User: The target is a putative pterin-4-alpha-carbinolamine dehydratase from a Thermoproteota archaeon.

Target sequence: MVKLSETEINERLKELKNWRKEDNYLVRNLQFDDFVSAVNFINKIVPISEELEHHPDIELKDYNKLTIKLTTHDEGGITELDFILAKKIEDIVSSAK

Starting antibody Fv, with heavy (HC) and light (LC) chains each numbered sequentially: VH: QVQLVQSGAEVKKPGASVKVSCKASGYTFTSHDTNWVRQAPGQGLEWIGWIHPKINLKKYNEKFKGRVTMTRDTSISTAYMELSRLRSDDTAVYYCATEGEEGALGIAYWGQGTLVTVSS VL: DIQMTQSPSSLSASVGDRVTITCKASQNIIVFLAWFQQKPGKAPKALIYSASNLYSGVPSRFSGSGSGTDFTLTISSLQPEDFATYYCQQYYSSPYTFGQGTKLEIK

A model of the two together, with the target as the first chain:
């Protein structure tokens, strides 16, 4: 697993419109109708994260505001695995429609 | 239109190996898992594993670990599954399958299948 | 491994009938459940993902429901082309196991 360059990250982010780079993290902000809905969404991330053996930083504040942050600590930055996990998380967001 | 086209039927002897190919089109091959599934004659479906073609990221059903190798060639959008040390109970139709752009982590599209017959 | 148990194993029905097939997981899979249709000599065809979402091109007479461990596939008005074997599959945790199948036959 290799740390991606700034150029690679910026190009890949064009395909993940709702994600941004913040320092060495890919960041996704979500807002839910209530606390239960936010927690249910976290539970949907669990199996994907376990299958990839790659775990996001998750912050739930103000009962319904969820922040998901992805990085590869062993590489000191963002890798392809972070983008793979981000895409799978975004697929969960889309499937709630 | 998403399409998975597999290599043709194979007849093998016990102890041999088989490599099945799966050429993908109509979706971004490197952005989605490719799964392999088999079905013995008159039987149900059995998951073998998945590969994410972007990097060497794979998951194998433990039942097949040590005998199965999944690979890919991203330049021709093709996935491969090789099963070694074949036994007669490996006789099955082998499918590749993918989520494509629609599946939201689930299998959406299947190849036509490849019959592998293992007989002495 | 997560075991998937379908019922019934087979059933007979007439065109126009409402048909219900169930699938039970040995542990909580949330909504990571898919349904497939397979006709003899053909590859499976995907019907439903995430327990209740229809794939494009799948007729609206198909519906899925459930979460956790108990899931249902319903065909609201059976058509001649719906006679097939139906499989559920969990994709919550590898190995991604299938149910044993339900053969739907014409009465």
């Amino acid at each position: 697993m290799v740390k991606l360059s700034e150029t690679e990250i910026n190009e890949r982010l064009k395909e993940l419109k709702n994600w941004r780079k913040e320092d060495n993290y890919l960041v996704r902000n979500l807002q839910f109708d209530d606390f239960v809905s936010a927690v249910n969404f976290i539970n949907k991330i669990v199996p994907i994260s376990e299958e990839l053996e790659h775990h996001p930083d998750i912050e739930l504040k103000d009962y319904n505001k969820l922040t998901i942050k992805l990085t590869t600590h062993d590489e000191g930055g963002i890798t392809e695995l972070d983008f793979i996990l981000a895409k799978k998380i975004e697929d969960i967001v889309s499937s709630a429609k | 239109q998403v399409q998975l086209v597999q290599s043709g039927a194979e007849v093998k002897k016990p102890g041999a190996s088989v490599k099945v190919s799966c050429k993908a089109s109509g979706y971004t091959f490197t952005s989605h898992d490719t799964n392999w599934v088999r079905q013995a004659p008159g039987q149900g479906l059995e998951w073998i594993g998945w590969i994410h073609p972007k990097i060497n990221l794979k998951k194998y059903n433990e039942k097949f670990k040590g005998r199965v190798t999944m690979t890919r060639d991203t330049s021709i959008s093709t996935a491969y599954m090789e099963l070694s040390r074949l036994r007669s109970d490996d006789t099955a139709v082998y499918y590749c399958a993918t989520e494509g752009e629609e599946g939201a982590l689930g299998i959406a599209y299947w190849g036509q299948g490849t019959l592998v017959t293992v007989s002495s | 491994d997560i075991q998937m148990t379908q019922s019934p194993s087979s059933l007979s029905a007439s065109v126009g009938d409402r048909v219900t097939i169930t699938c039970k997981a040995s542990q909580n899979i949330i909504v990571f459940l898919a349904w497939f249709q397979q006709k003899p000599g053909k590859a499976p065809k995907a019907l439903i993902y995430s327990a209740s979402n229809l794939y494009s091109g799948v007729p609206s007479r198909f519906s899925g429901s459930g979460s956790g461990t108990d899931f249902t596939l319903t065909i609201s008005s059976l058509q001649p082309e719906d006679f097939a074997t139906y499989y559920c599959q969990q994709y919550y945790s590898s190995p991604y196991t299938f149910g044993q199948g339900t053969k739907l036959e014409i009465k």

Expert: However plausible they look, the structures and binding effects here are computed, not measured.

User: What does HC S31D do in the first round?

Expert: HC Ser31 has no stable contact with the target. The substitution is predicted to be strongly deleterious. Asp31 rests against target Lys87, and contacts shift elsewhere: HC Glu99 gains a salt bridge to target Lys88, while LC Asn53 and Tyr92 lose target Ser95 and Pro47, respectively. These mixed changes do not explain so large a drop.

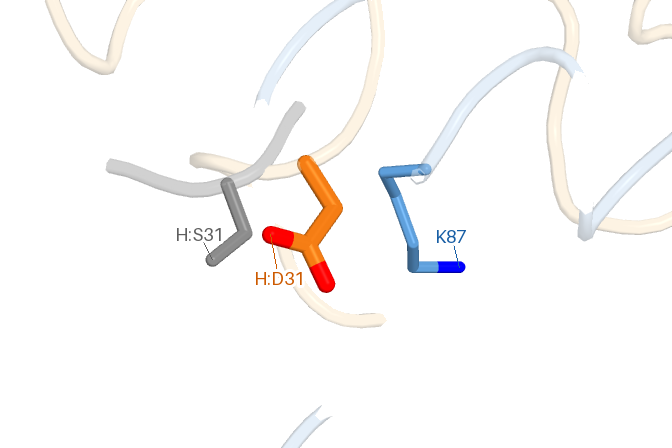
HC S31D beside target Lys87, with the old side chain gray, the new one orange and target residues blue. Each close-up shows one of several predicted models, with close polar atoms joined by dashes; the text follows the consensus of the predictions, so the two can differ.

User: What about HC A104K with LC S94P?

Expert: HC Ala104 grazes target Asp91 and Ser95, while LC Ser94 hydrogen-bonds to target Glu51 through both backbone and side chain. Predicted binding is much weaker, and no reliable binding arrangement emerges. Proline lacks both of serine's hydrogen-bond donors and lysine may be too bulky, so either could be responsible.

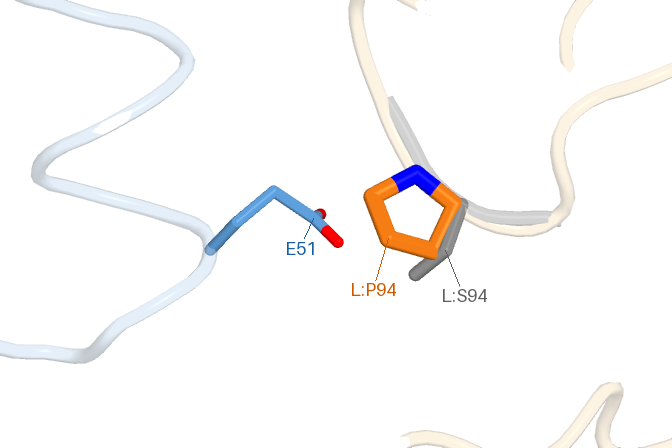
LC S94P overlaid on the parent's pose, with target Glu51.

User: And HC E99A with LC Y92L?

Expert: HC Glu99 lies near the similarly charged target Asp91, and LC Tyr92 leans on target Pro47. The pair is predicted to be severely damaging, so the starting design remains the parent. The variant cannot be placed with confidence. Losing an aromatic ring against proline may outweigh any relief of repulsion, but the two effects cannot be separated.

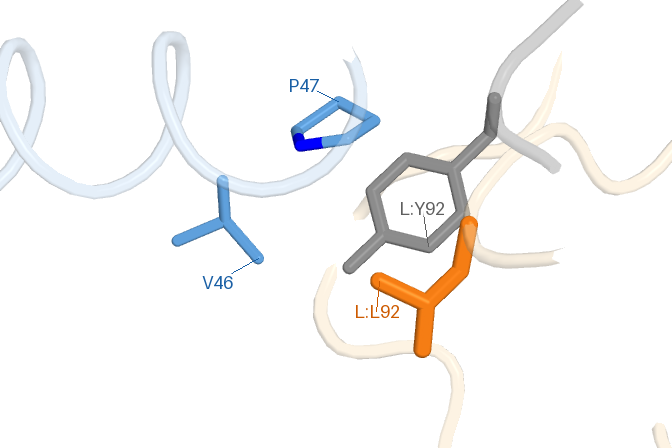
LC Y92L with target Val46 and Pro47.

User: How does LC S50H fare?

Expert: LC Ser50, in CDR-L2, only brushes target Ser95. Predicted binding is improved, and this variant becomes the parent. His50 sits against Ser95 and hydrogen-bonds to it, while LC Phe32 gains contact with target Ile92. The longer side chain probably spans a gap that serine leaves open.

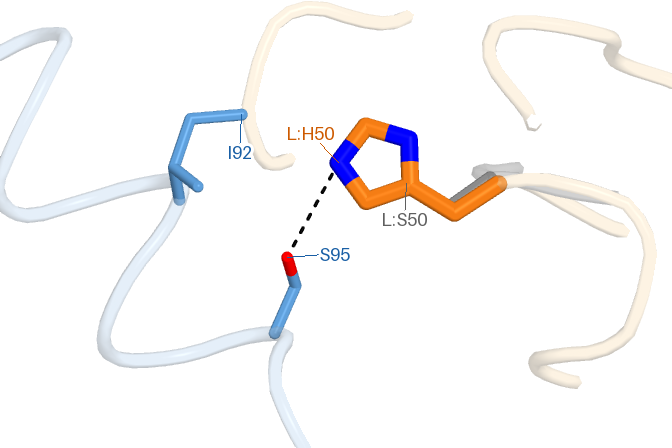
LC S50H with target Ile92 and Ser95.

User: What happens with HC K54R and HC L105F?

Expert: HC Lys54, in CDR-H2, touches target Glu80 near the positive target Arg12. HC Leu105, in CDR-H3, contacts target Ile48, Lys88, Asp91 and Ile92. The predicted effect is positive, and both substitutions carry forward.

Arg54 forms a salt bridge with Glu80 and lies against Arg12 despite their shared charge. Phe105 settles among target Ile48, Glu51, Leu52 and Lys88. HC Ala104 also meets Ile48 and hydrogen-bonds through its backbone to Lys88, which gains a salt bridge from HC Glu99. Better charge pairing and fuller packing between the target's helices may both contribute.

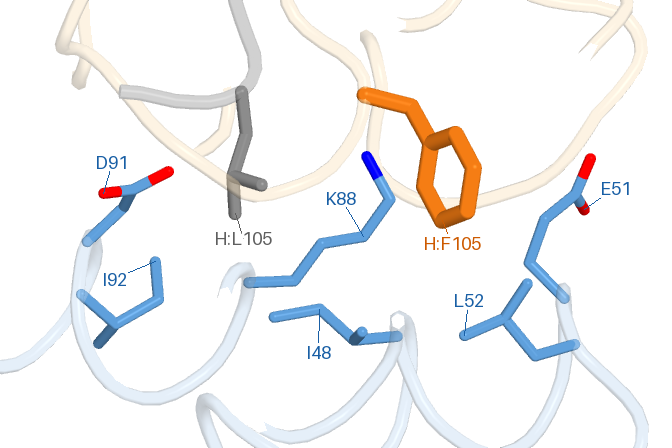
HC L105F among target Ile48, Glu51, Leu52, Lys88, Asp91 and Ile92.

User: What does a round with HC K59R and HC A104L give?

Expert: HC Lys59 forms a salt bridge with target Glu53 and hydrogen-bonds to the backbone of target Glu51. HC Ala104 contacts target Ile48 and Lys88. Predicted binding is reduced, so the parent stays.

Arg59 keeps the hydrogen bond but loses the salt bridge, and Leu104 trades alanine's contacts for target Ser95. HC Glu99 also loses target Lys88, and HC Phe105 loses target Leu52. Leucine may displace CDR-H3, though the missing Glu53 pairing could matter as much.

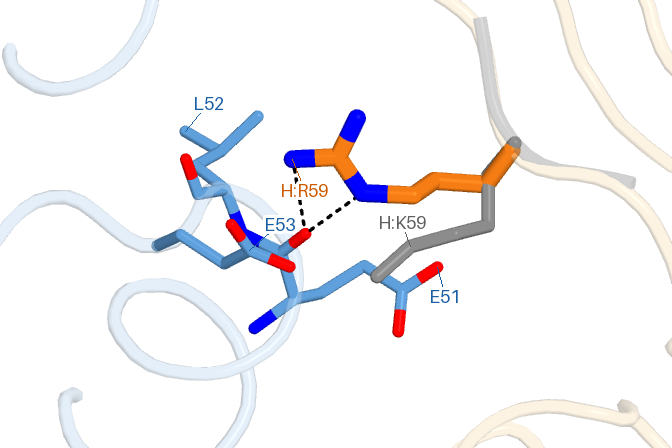
HC K59R with target Glu51, Leu52 and Glu53.

User: How about HC R54H with HC A108E?

Expert: HC Arg54 pairs with target Glu80 and touches target Arg12, whereas HC Ala108 makes no lasting contact. The predicted effect is strongly negative, and neither is kept. His54 still touches Glu80 but forms no salt bridge, and Glu108 finds no partner. HC Trp50 loses target Glu51 and HC Ala104 loses its bond to target Lys88, although HC Glu101 gains a salt bridge to target Lys87. The lost Glu80 pairing is a plausible cause, but Glu108 could also disturb CDR-H3.

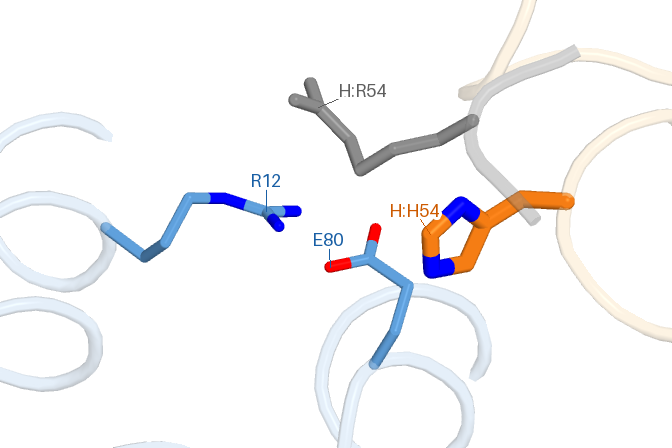
HC R54H with target Arg12 and Glu80.

User: And LC H50V with LC N53F?

Expert: In this parent's model, LC His50 lightly touches target Ile92 and Ser95, and LC Asn53 skims Ser95. The combination is predicted to be deleterious and is dropped. Both new side chains lie against Ser95, while HC Ala104 touches target Lys88 without its hydrogen bond. Two hydrophobic groups may be a poor match for a polar serine.

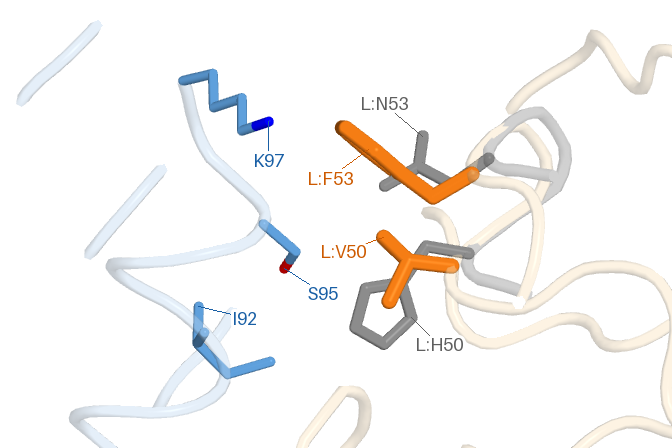
LC H50V and N53F with target Ile92, Ser95 and Lys97.

User: What does LC S52D do?

Expert: LC Ser52, in CDR-L2, has no regular partner on the target. The substitution is predicted to be neutral, and the parent stays. Asp52 has no partner either, which probably explains the result.

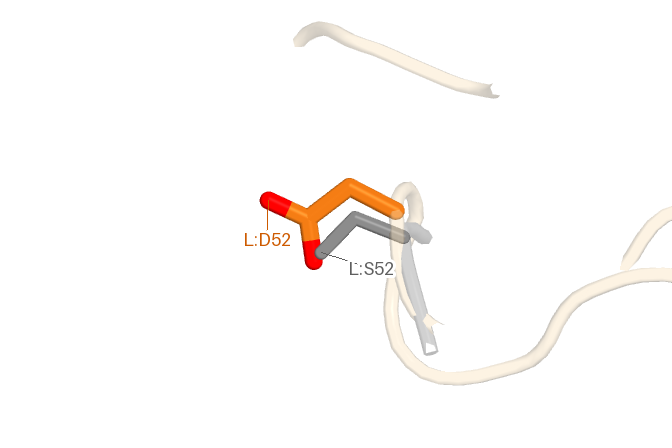
LC S52D, with no target residue close enough to draw.

User: What about HC E102G with LC Y96F?

Expert: HC Glu102 grazes target Asp91, Ile92 and Ser95. LC Tyr96, in CDR-L3, touches target Glu51 and hydrogen-bonds to it. Predicted binding is stronger, making this the new parent.

Gly102 remains marginal to the interface, and Phe96 keeps the contact without the hydrogen bond. LC Ser94 gains a backbone hydrogen bond to Glu51, and HC Glu99 a salt bridge to target Lys87. Removing negative charge near Asp91 or letting the loop adjust may help, but neither substitution is tested alone.

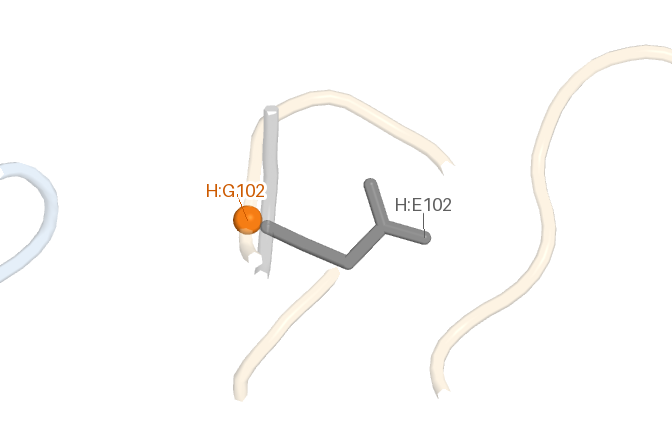
HC E102G, with no target residue near enough to show.

User: How do HC T34I and LC H50S fare together?

Expert: HC Thr34 makes no consistent target contact, while LC His50 hydrogen-bonds to target Ser95. Predicted binding is essentially unchanged, and the parent is retained. Neither new residue engages the target, and the bonds from HC Glu99 to target Lys87 and HC Ala104 to target Lys88 disappear. The contacts do not explain this tolerance; His50 may matter less in this parent, or Ile34 may compensate.

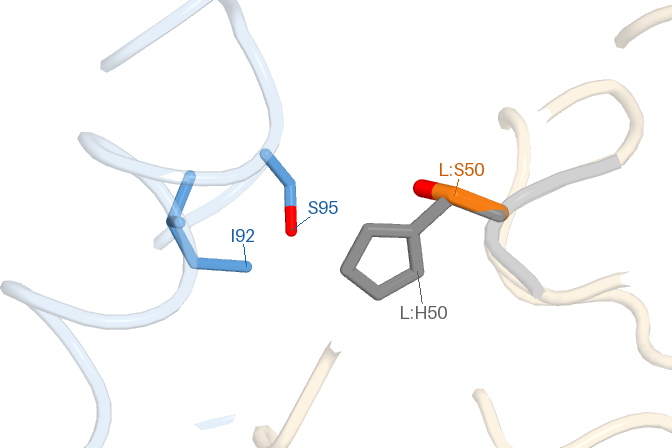
LC H50S with target Ile92 and Ser95.

User: What does LC S52D do on this parent?

Expert: LC Ser52 still lacks a stable target contact. The substitution is predicted to be tolerated, but is not carried forward. This time Asp52 forms a salt bridge with target Lys97. At the target's probably mobile C-terminus, such a pair may offer little over contact with water.

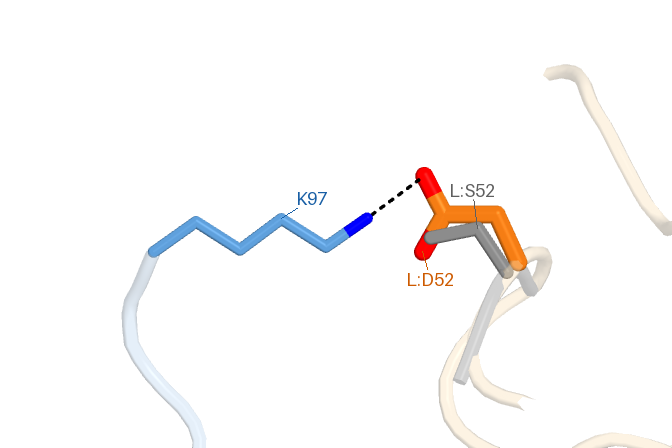
LC S52D with target Lys97.

User: And HC S31D on this parent?

Expert: HC Ser31, in CDR-H1, now brushes target Glu15 and Lys87. Predicted binding is about unchanged, so serine stays. Asp31 sits near the negative Glu15, HC Glu99 loses its bridge to Lys87, and HC Ile55 gains target Leu81. The contrast with the first round suggests that the effect depends on the surrounding interface.

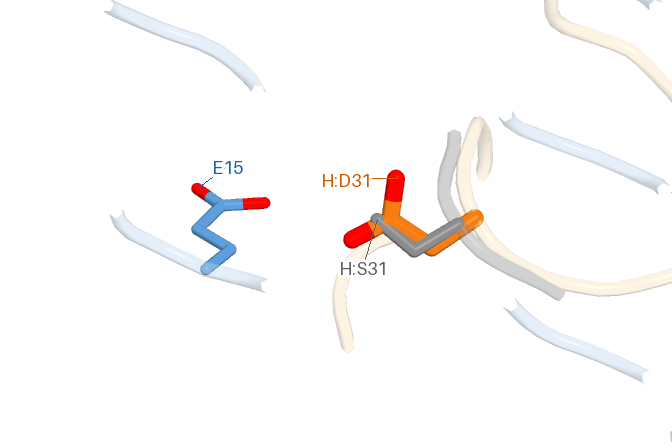
HC S31D with target Glu15.

User: What happens with HC N56G?

Expert: HC Asn56, in CDR-H2, has no persistent target contact. The change is predicted to be neutral and is not kept. Gly56 makes none either, so this side chain seems to add little to the interface.

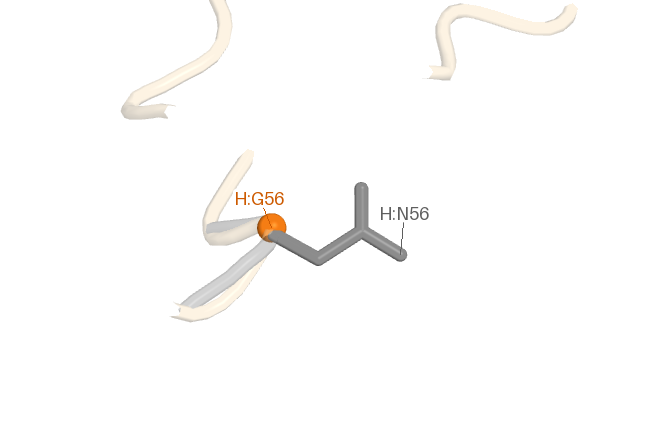
HC N56G, with no target residue within drawing range.

User: What about HC S31D with LC Y55E?

Expert: HC Ser31 skims target Glu15 and Lys87, and LC Tyr55 has no steady partner. The pair is predicted to be tolerated without clear gain, leaving the parent in place. Asp31 again approaches Glu15, and Glu55 does not engage the target. Both positions appear peripheral in this parent.

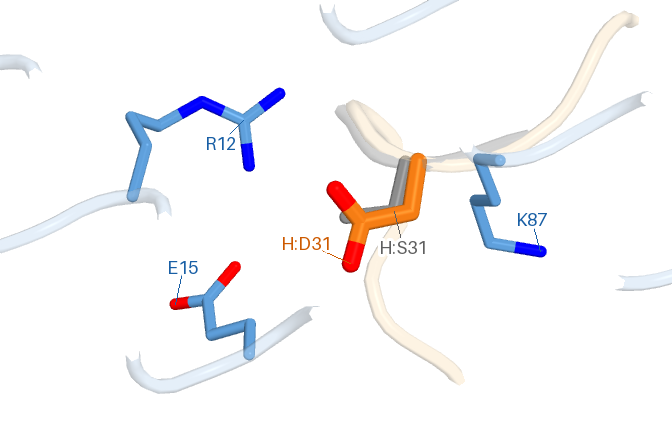
HC S31D with target Arg12, Glu15 and Lys87.

User: Which design is best overall?

Expert: The best carries HC K54R, E102G and L105F with LC S50H and Y96F. Its predicted binding is much stronger than the starting design's, and its interface is modelled with confidence.

Its sequence: VH: QVQLVQSGAEVKKPGASVKVSCKASGYTFTSHDTNWVRQAPGQGLEWIGWIHPRINLKKYNEKFKGRVTMTRDTSISTAYMELSRLRSDDTAVYYCATEGEGGAFGIAYWGQGTLVTVSS VL: DIQMTQSPSSLSASVGDRVTITCKASQNIIVFLAWFQQKPGKAPKALIYHASNLYSGVPSRFSGSGSGTDFTLTISSLQPEDFATYYCQQYYSSPFTFGQGTKLEIK

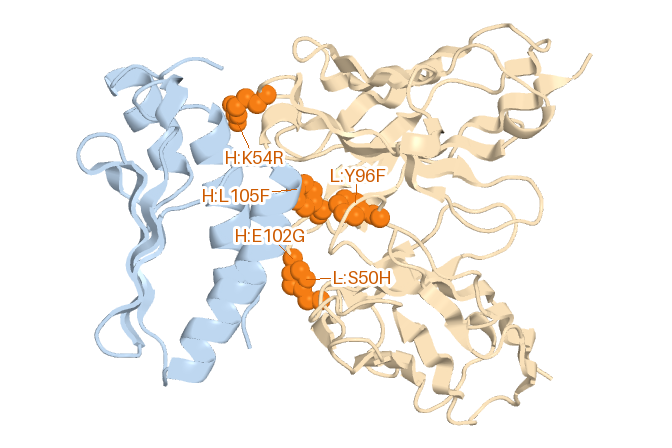
The whole final complex, with the target pale blue, the binder pale orange and side chains that differ from the start as orange spheres.

User: What does this target want from a binder?

Expert: The predictions favor a hydrophobic center ringed by complementary charges. In the center, aromatic HC Phe105 covers target Ile48 and Leu52, beside a small HC Ala104 whose backbone bonds to target Lys88. HC His52 and Ile55 cover target Ile84, and the rings of LC Phe32 and Tyr92 meet target Pro47.

Around them, acidic HC Asp33 and Glu99 pair with target Lys88, with Glu99 also reaching target Lys87. Basic HC Arg54 pairs with target Glu80, and HC Lys59 with target Glu51 and Glu53. Glu51 also accepts hydrogen bonds from HC Trp50 and LC Ser94, apparently leaving the hydroxyl at LC position 96 dispensable. The best design has an uncharged HC Gly102 near target Asp91 and a polar LC His50 at target Ser95, though the histidine's benefit may depend on context.

The predictions disfavor bulk at HC position 104, proline at LC position 94, hydrophobic residues at LC positions 50 and 53, and loss of the LC Tyr92 ring or the charged partners of target Glu53, Glu80 and Lys88. Each of these cautions comes from paired substitutions, so individual blame remains uncertain.